# Antibody Fv variants against a putative pterin-4-alpha-carbinolamine dehydratase

The target was a putative pterin-4-alpha-carbinolamine dehydratase from Chloroflexota.

Target sequence: MQDLAQMRCVPCRGGEPALSDAEISNLLSQLPGWQIVEVDGIKRIEKTFHFDNFAHALAFTNAVGALAEEQDHHPQLVTEWGQVKVAFWTHAVGGLHQNDFIMAAKTEAAFAQAEGRKTS

Starting Fv, numbered sequentially along each chain: VH: QVQLVQSGAEVKKPGSSVKVSCKASGYTFTKYAIEWVRQAPGQGLEWMGIIDPKSGKTDYNQRFKGRVTITADESTSTAYMELSSLRSEDTAVYYCARWSRKDGELQILWGQGTLVTVSS VL: DIVMTQTPLSLSVTPGQPASISCRSSQSVLLGGFDRGLHWYLQKPGQSPQLLIYEVSNRASGVPDRFSGSGSGTDFTLKISRVEAEDVGVYYCMQVLLASLTFGQGTKLEIK

Structure prediction before any mutation:
Amino acid sequence: MQDLAQMRCVPCRGGEPALSDAEISNLLSQLPGWQIVEVDGIKRIEKTFHFDNFAHALAFTNAVGALAEEQDHHPQLVTEWGQVKVAFWTHAVGGLHQNDFIMAAKTEAAFAQAEGRKTS
Amino acid sequence: QVQLVQSGAEVKKPGSSVKVSCKASGYTFTKYAIEWVRQAPGQGLEWMGIIDPKSGKTDYNQRFKGRVTITADESTSTAYMELSSLRSEDTAVYYCARWSRKDGELQILWGQGTLVTVSS
Amino acid sequence: DIVMTQTPLSLSVTPGQPASISCRSSQSVLLGGFDRGLHWYLQKPGQSPQLLIYEVSNRASGVPDRFSGSGSGTDFTLKISRVEAEDVGVYYCMQVLLASLTFGQGTKLEIK
């Protein structure tokens, strides 16, 4: 069993379908606290991470941004006082792709090393 | 007509490099990834890597240990695969391929293959 | 790394008789994407590989209905109900997991 956080994001193949509900359910079982949300007919996964102040939330935002640049697969990031909402989806497949779950796992690893963490 | 046309056969000496071209026509080159697969005489198919022609993002089979470089030139609608430090076991037919999905059906377009012979 | 193991590696079949090829993958419990990433190819002598079955059981366009695919998890099967002379070639299963492509060793089908 491979650890998602240790994988790297890869180019999407043409004609690759979005992940099925069964595939999503299996991958989500490895990512506690991540939820499926549908926006404009496109499934995404998201999670809100909590911090003791804005400075720590912003530092985490930058850490996730650095991961996204390294992997060339980018989130939506919403940074507020004491929290950061992170969302992933893949336009090329019109939904969720393995890259989205790889990035979610790397985001969890970054949170584990972040300062000022709170459990909501 | 949608097609992938590869460069001609090559004979190479051990230790040299080969660069095989794959020219796409009949579709939007940047819409689909290009993959490279090889087949040694009497052997099965071996995946070499993939490129997203729009971004230039690549991923490679680790068995080649950095000897393979895949590139794409959007202006000529051409992908390239370069294999360096050639050995006799690199003698094979090299294929480029493009995946797509049309009305839910997976389709794979193959180039005609390029024989590369490595001999002293 | 995923290993795809095909059995048998060679078949010799009398025309009109059935044939069955098995493909077993080394990993299916790690990720839920396997059932859409398992495909079957035929490479006829002197030709590029051609897609026969995609996503376990769907026939590609132009593939006769004597070809069928089945299976799940780690065990997959390609069946030819009545082998014809044009079916000669090497059959490969191929798996896509996390963008990596892995082929089985191939099964050479010949006519007796």

All structures and outcomes here were computed, and none was confirmed by experiment.

## The contacts around target Arg13 and Glu23

The first step combined heavy Trp99Gly and Glu105Pro with light Leu31Phe and Ala99Ser, and it ranked lower than the starting baseline. Heavy Trp99 had rested against target Arg13, light Ala99 had hydrogen-bonded to that arginine through the backbone, and light Leu31 had met target Leu27. The variant could not be placed reliably on the target, so its contacts offered no way to apportion blame.

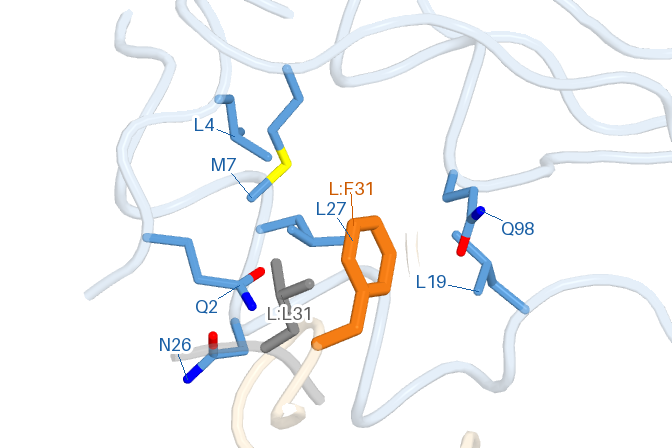
Light Leu31Phe near target Leu4, Met7, Leu27 and Gln98, with the old side chain gray, the new one orange and target residues blue. The close-ups each come from a single predicted structure, whose polar contacts are dashed; the discussion ignores those that don't recur across predictions.

Heavy Glu35Asn with light Leu31Asn and Arg36Pro underperformed in silico. In the baseline, heavy Glu35 formed a salt bridge with target Arg13, while light Arg36 paired with target Glu23 and hydrogen-bonded to the backbone of target Pro17 and Ala18. No dependable complex emerged, plausibly because neither asparagine nor proline could supply the missing charges.

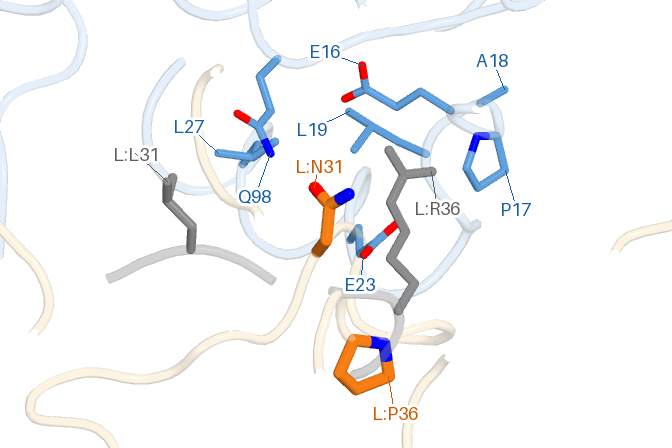
Light Arg36Pro and Leu31Asn, overlaid on the baseline pose, with target Pro17, Ala18, Glu23 and Leu27.

## Heavy CDR-H2 and target Asp72

The next step, heavy Lys57Glu with light Leu30Ile and Asp35Lys, was computed to be unfavorable. Heavy Lys57 had lain along target Val10, Pro11 and Asp72 and bonded to the backbone of target Gln71, whereas the light residues had made little contact. The new arrangement was uncertain, but a glutamate so near target Asp72 may have been repelled.

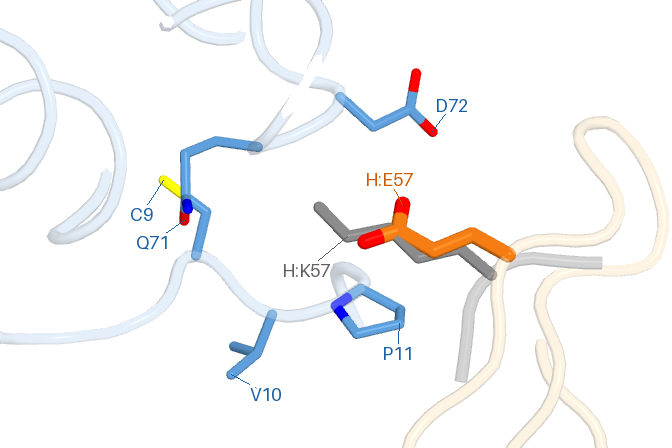
Heavy Lys57Glu with target Val10, Pro11, Gln71 and Asp72.

## The target loop from Met7 to Ala18

Heavy Glu35Arg and Arg101Asn, together with light Gly32His, ranked lower. Heavy Arg101 had covered target Gly15 and Pro17 and hydrogen-bonded to the glycine's backbone, a reach asparagine probably lacked. Reversing the charge opposite target Arg13 was another likely cost, although the prediction settled on no clear binding mode.

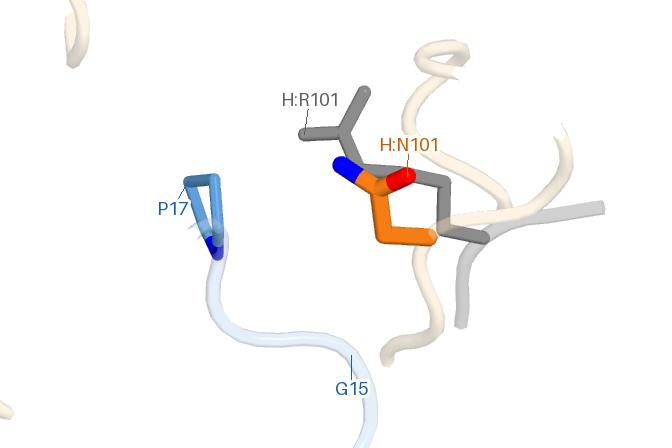
Heavy Arg101Asn with target Gly15 and Pro17.

A step joining heavy Leu106Val to light Arg36Tyr, Ala99Leu and Ser100Tyr underperformed the baseline in silico. Tyrosine could not reproduce the salt bridge from light Arg36 to target Glu23, and leucine may have crowded the spot where light Ala99 met target Val10. With no trustworthy placement of the variant, both explanations remained inferences.

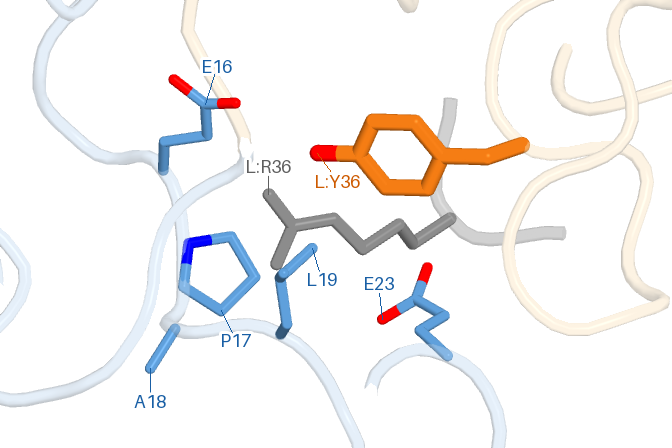
Light Arg36Tyr with target Pro17, Ala18 and Glu23.

Heavy Glu35His and Thr58Val with light Glu55Tyr were computed to be unfavorable. Heavy Thr58 had only grazed target Pro11, and light Glu55 had no consistent partner. Although the new contacts were unresolved, suspicion fell on heavy position 35, where a mostly neutral histidine would be a poor counterion for target Arg13.

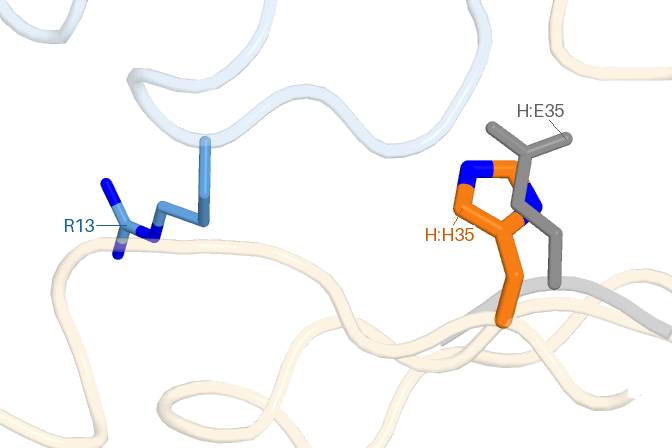
Heavy Glu35His with target Arg13.

With heavy Glu35Lys and Arg101Pro plus light Leu98Val, the design ranked lower. Lysine put a positive charge where target Arg13 had found a negative one, and proline could not donate the hydrogen bond to target Gly15. Valine also shortened a side chain that had reached target Met7 and Gln98. Any of these might have explained the poorly defined complex.

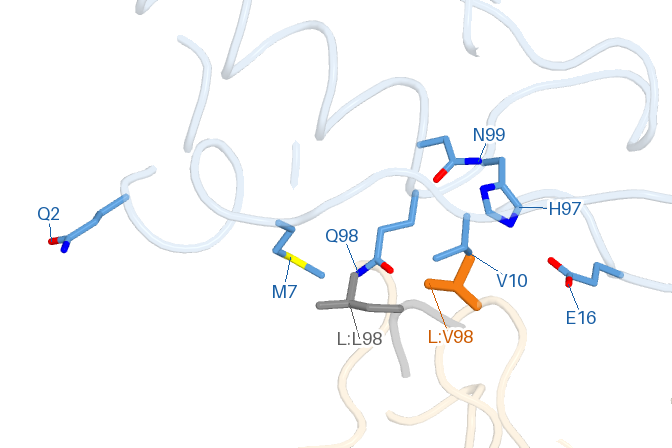
Light Leu98Val with target Met7, Val10 and Gln98.

## Light CDR-L1 and the target helix at Glu23

Light Leu31Phe and Phe34Thr outperformed the starting design in silico and became the baseline. Where leucine had met only target Leu27, the phenyl ring also reached target Leu4, Met7 and Gln98, a largely nonpolar patch. Light Phe34 had merely brushed target Glu23, but threonine sat against it and formed a hydrogen bond, as suits a hydroxyl beside a carboxylate.

Either substitution could have supplied the gain, which came despite heavy Trp99 losing its contact with target Arg13. Light Leu31Phe had also been in the first step, so that result had evidently said little about it alone.

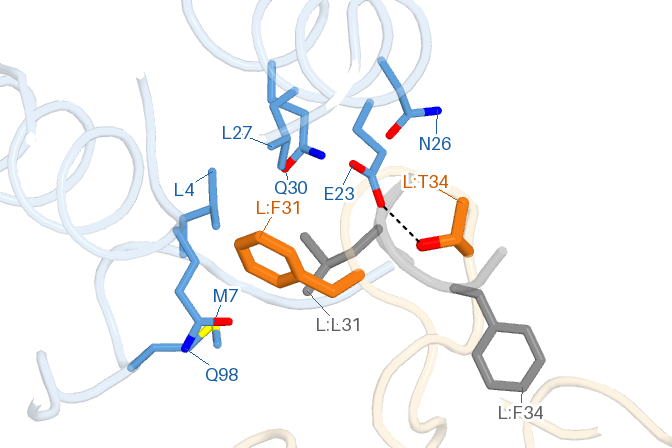
Light Leu31Phe and Phe34Thr with target Leu4, Met7, Glu23, Leu27 and Gln98.

## The heavy and light CDR3 loops

Heavy Trp99Gly and Ser100Gln with light Leu98Met ranked higher and were carried forward. In the baseline, light Leu98 touched only target Met7, while the longer, flexible methionine added target Gln98 and Ile102. Heavy Gly99 gave up tryptophan's packing against target Gly14, and heavy position 100 stayed marginal.

Elsewhere, heavy Ala33 met target Arg13, heavy Leu106 met target Gly15, and light Leu30 gained a backbone hydrogen bond to target Gln2. Heavy Glu35 lost its packing against target Arg13 but kept the salt bridge. Removing the bulky indole may have let the loops resettle, though no variant isolated that effect.

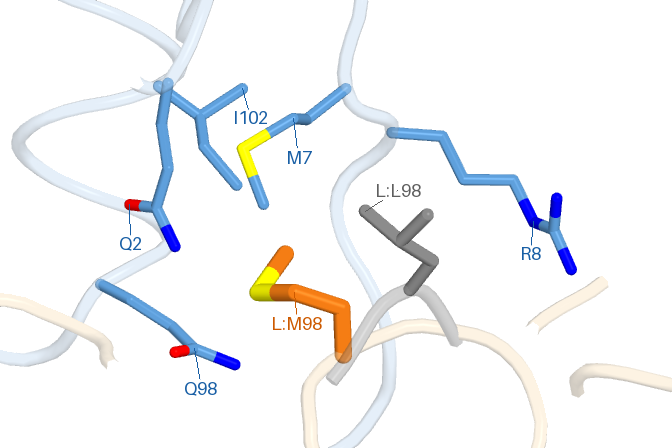
Light Leu98Met with target Met7, Gln98 and Ile102.

## The surface around target Val10 and Pro11

Heavy Ile50Glu with light Leu30His ranked far lower than this baseline. Heavy Ile50 had offered a nonpolar surface to target Pro11 and Arg13, and burying a carboxylate there was probably costly, even near an arginine. Light Leu30 had bonded through the backbone, which histidine could in principle preserve, but the modelled complex was too uncertain to tell.

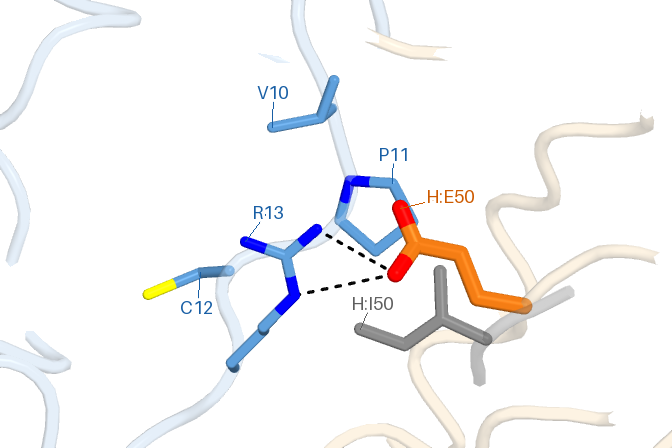
Heavy Ile50Glu with target Val10, Pro11, Cys12 and Arg13.

The combination of heavy Glu35Ile and Asp59Asn with light Phe31Met and Gly33Gln was computed to be strongly unfavorable. It removed the acidic partners of target Arg13 and Arg8, along with the ring that had spread over the patch around target Leu27. The Fv found no convincing orientation, and the lost salt bridges seemed the likeliest cause.

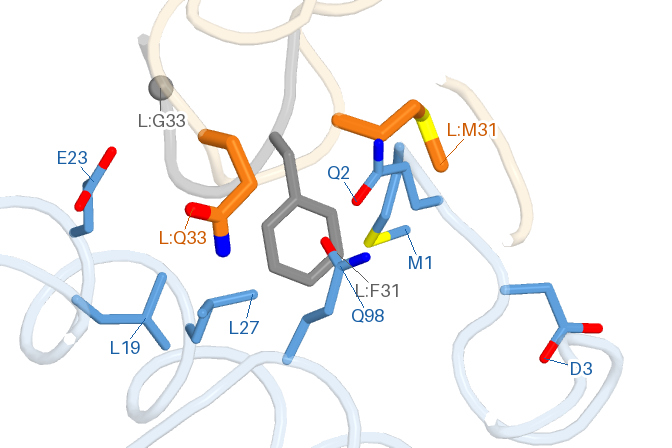
Light Phe31Met and Gly33Gln, superposed on the baseline pose, with target Gln2, Leu19, Glu23, Leu27 and Gln98.

Heavy Ala33Trp, Thr58Ile and Arg101Val with light Gly33Tyr underperformed by a wide margin in silico. The small heavy Ala33 had sat directly against target Arg13, where tryptophan may not have fitted. Valine could not replace the hydrogen bond from heavy Arg101 to target Gly15. No reliable structure was available to separate these effects.

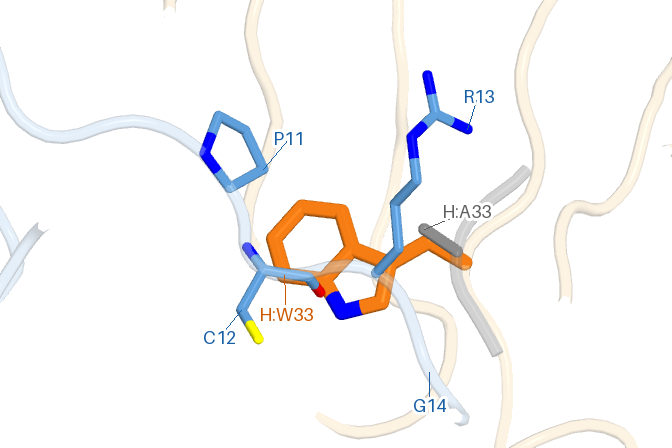
Heavy Ala33Trp with target Pro11, Cys12, Arg13 and Gly14.

Heavy Lys57Asn with light Phe31Ala, Met98Leu and Ala99Ser ranked higher and became the baseline. Heavy Asn57 kept only the contact with target Pro11, while nearby heavy Ser55 took up a hydrogen bond to target Asp72. Light Ala99 had become peripheral, but serine lay against target Val10 and restored the backbone hydrogen bond to target Arg13. Heavy Glu35 again packed against that arginine, and light Leu98 met target Met7 and Gln98.

Meanwhile, light Ala31 kept none of phenylalanine's contacts, and light Leu30 and Thr34 lost their hydrogen bonds. A better fit around target Arg13 may have outweighed these losses, but the contacts did not fully explain the gain.

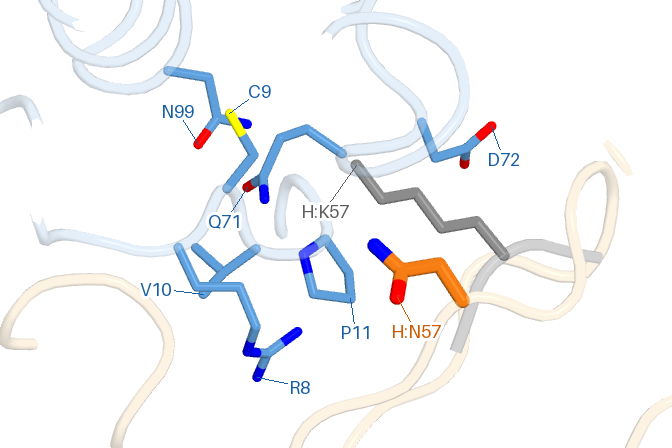
Heavy Lys57Asn with target Val10, Pro11, Gln71 and Asp72.

A step bringing together heavy Ile50Trp with light Leu98Thr and Ser99Lys ranked far lower. Tryptophan may have overfilled isoleucine's place against target Pro11 and Arg13, and threonine offered less nonpolar surface to target Met7. Lysine added a positive charge at a position that had contacted target Arg13. These readings rested on the baseline, since the variant's placement was uncertain.

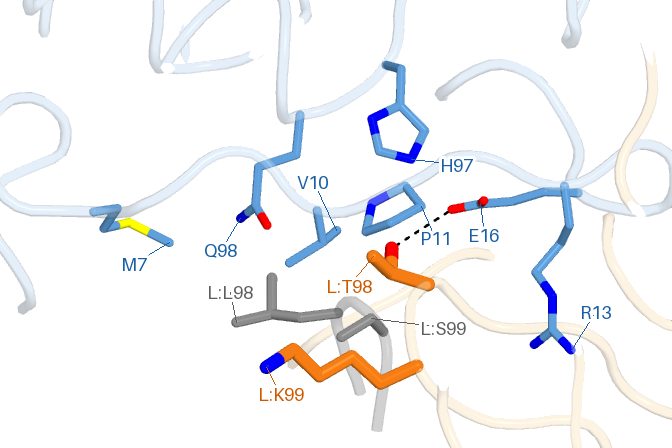
Light Leu98Thr and Ser99Lys with target Met7, Val10, Arg13 and Gln98.

## The interface as a whole

The best design carried heavy Lys57Asn, Trp99Gly and Ser100Gln with light Leu31Ala, Phe34Thr and Ala99Ser. It ranked far higher than the start, and its interface was predicted with moderate confidence.

Final Fv: VH: QVQLVQSGAEVKKPGSSVKVSCKASGYTFTKYAIEWVRQAPGQGLEWMGIIDPKSGNTDYNQRFKGRVTITADESTSTAYMELSSLRSEDTAVYYCARGQRKDGELQILWGQGTLVTVSS VL: DIVMTQTPLSLSVTPGQPASISCRSSQSVLAGGTDRGLHWYLQKPGQSPQLLIYEVSNRASGVPDRFSGSGSGTDFTLKISRVEAEDVGVYYCMQVLLSSLTFGQGTKLEIK

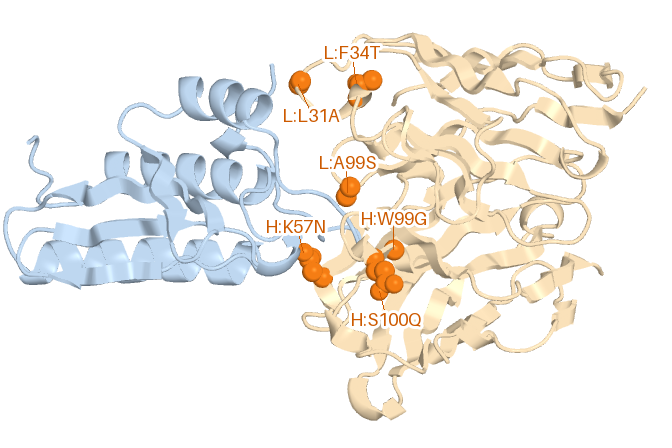
The final complex, with the target pale blue, the binder pale orange and side chains that differ from the start as orange spheres.

The predictions favored a binder that matched the charges in and around the target's Arg13 loop. That meant acidic heavy Glu35 and Asp59 for target Arg13 and Arg8, basic light Arg36 for target Glu23, and a long hydrogen-bond donor, heavy Arg101, for the backbone of target Gly15. Medium-sized nonpolar side chains completed the fit: heavy Ile50 against target Pro11, light Leu101 against target Arg13, and leucine or methionine at light 98 against target Met7.

The best-ranked design also had small residues at heavy 33 and at position 99 of both chains, with neutral polar ones at heavy 55 and 57. It did without an aromatic ring at light 31.

Because substitutions always came in groups, each preference remained an inference. On that footing, the predictions argued against removing or reversing the paired charges, shortening heavy Arg101, placing an acid at heavy 50 or 57, and adding bulk at heavy 33, heavy 50 or light 99 beyond a serine's worth.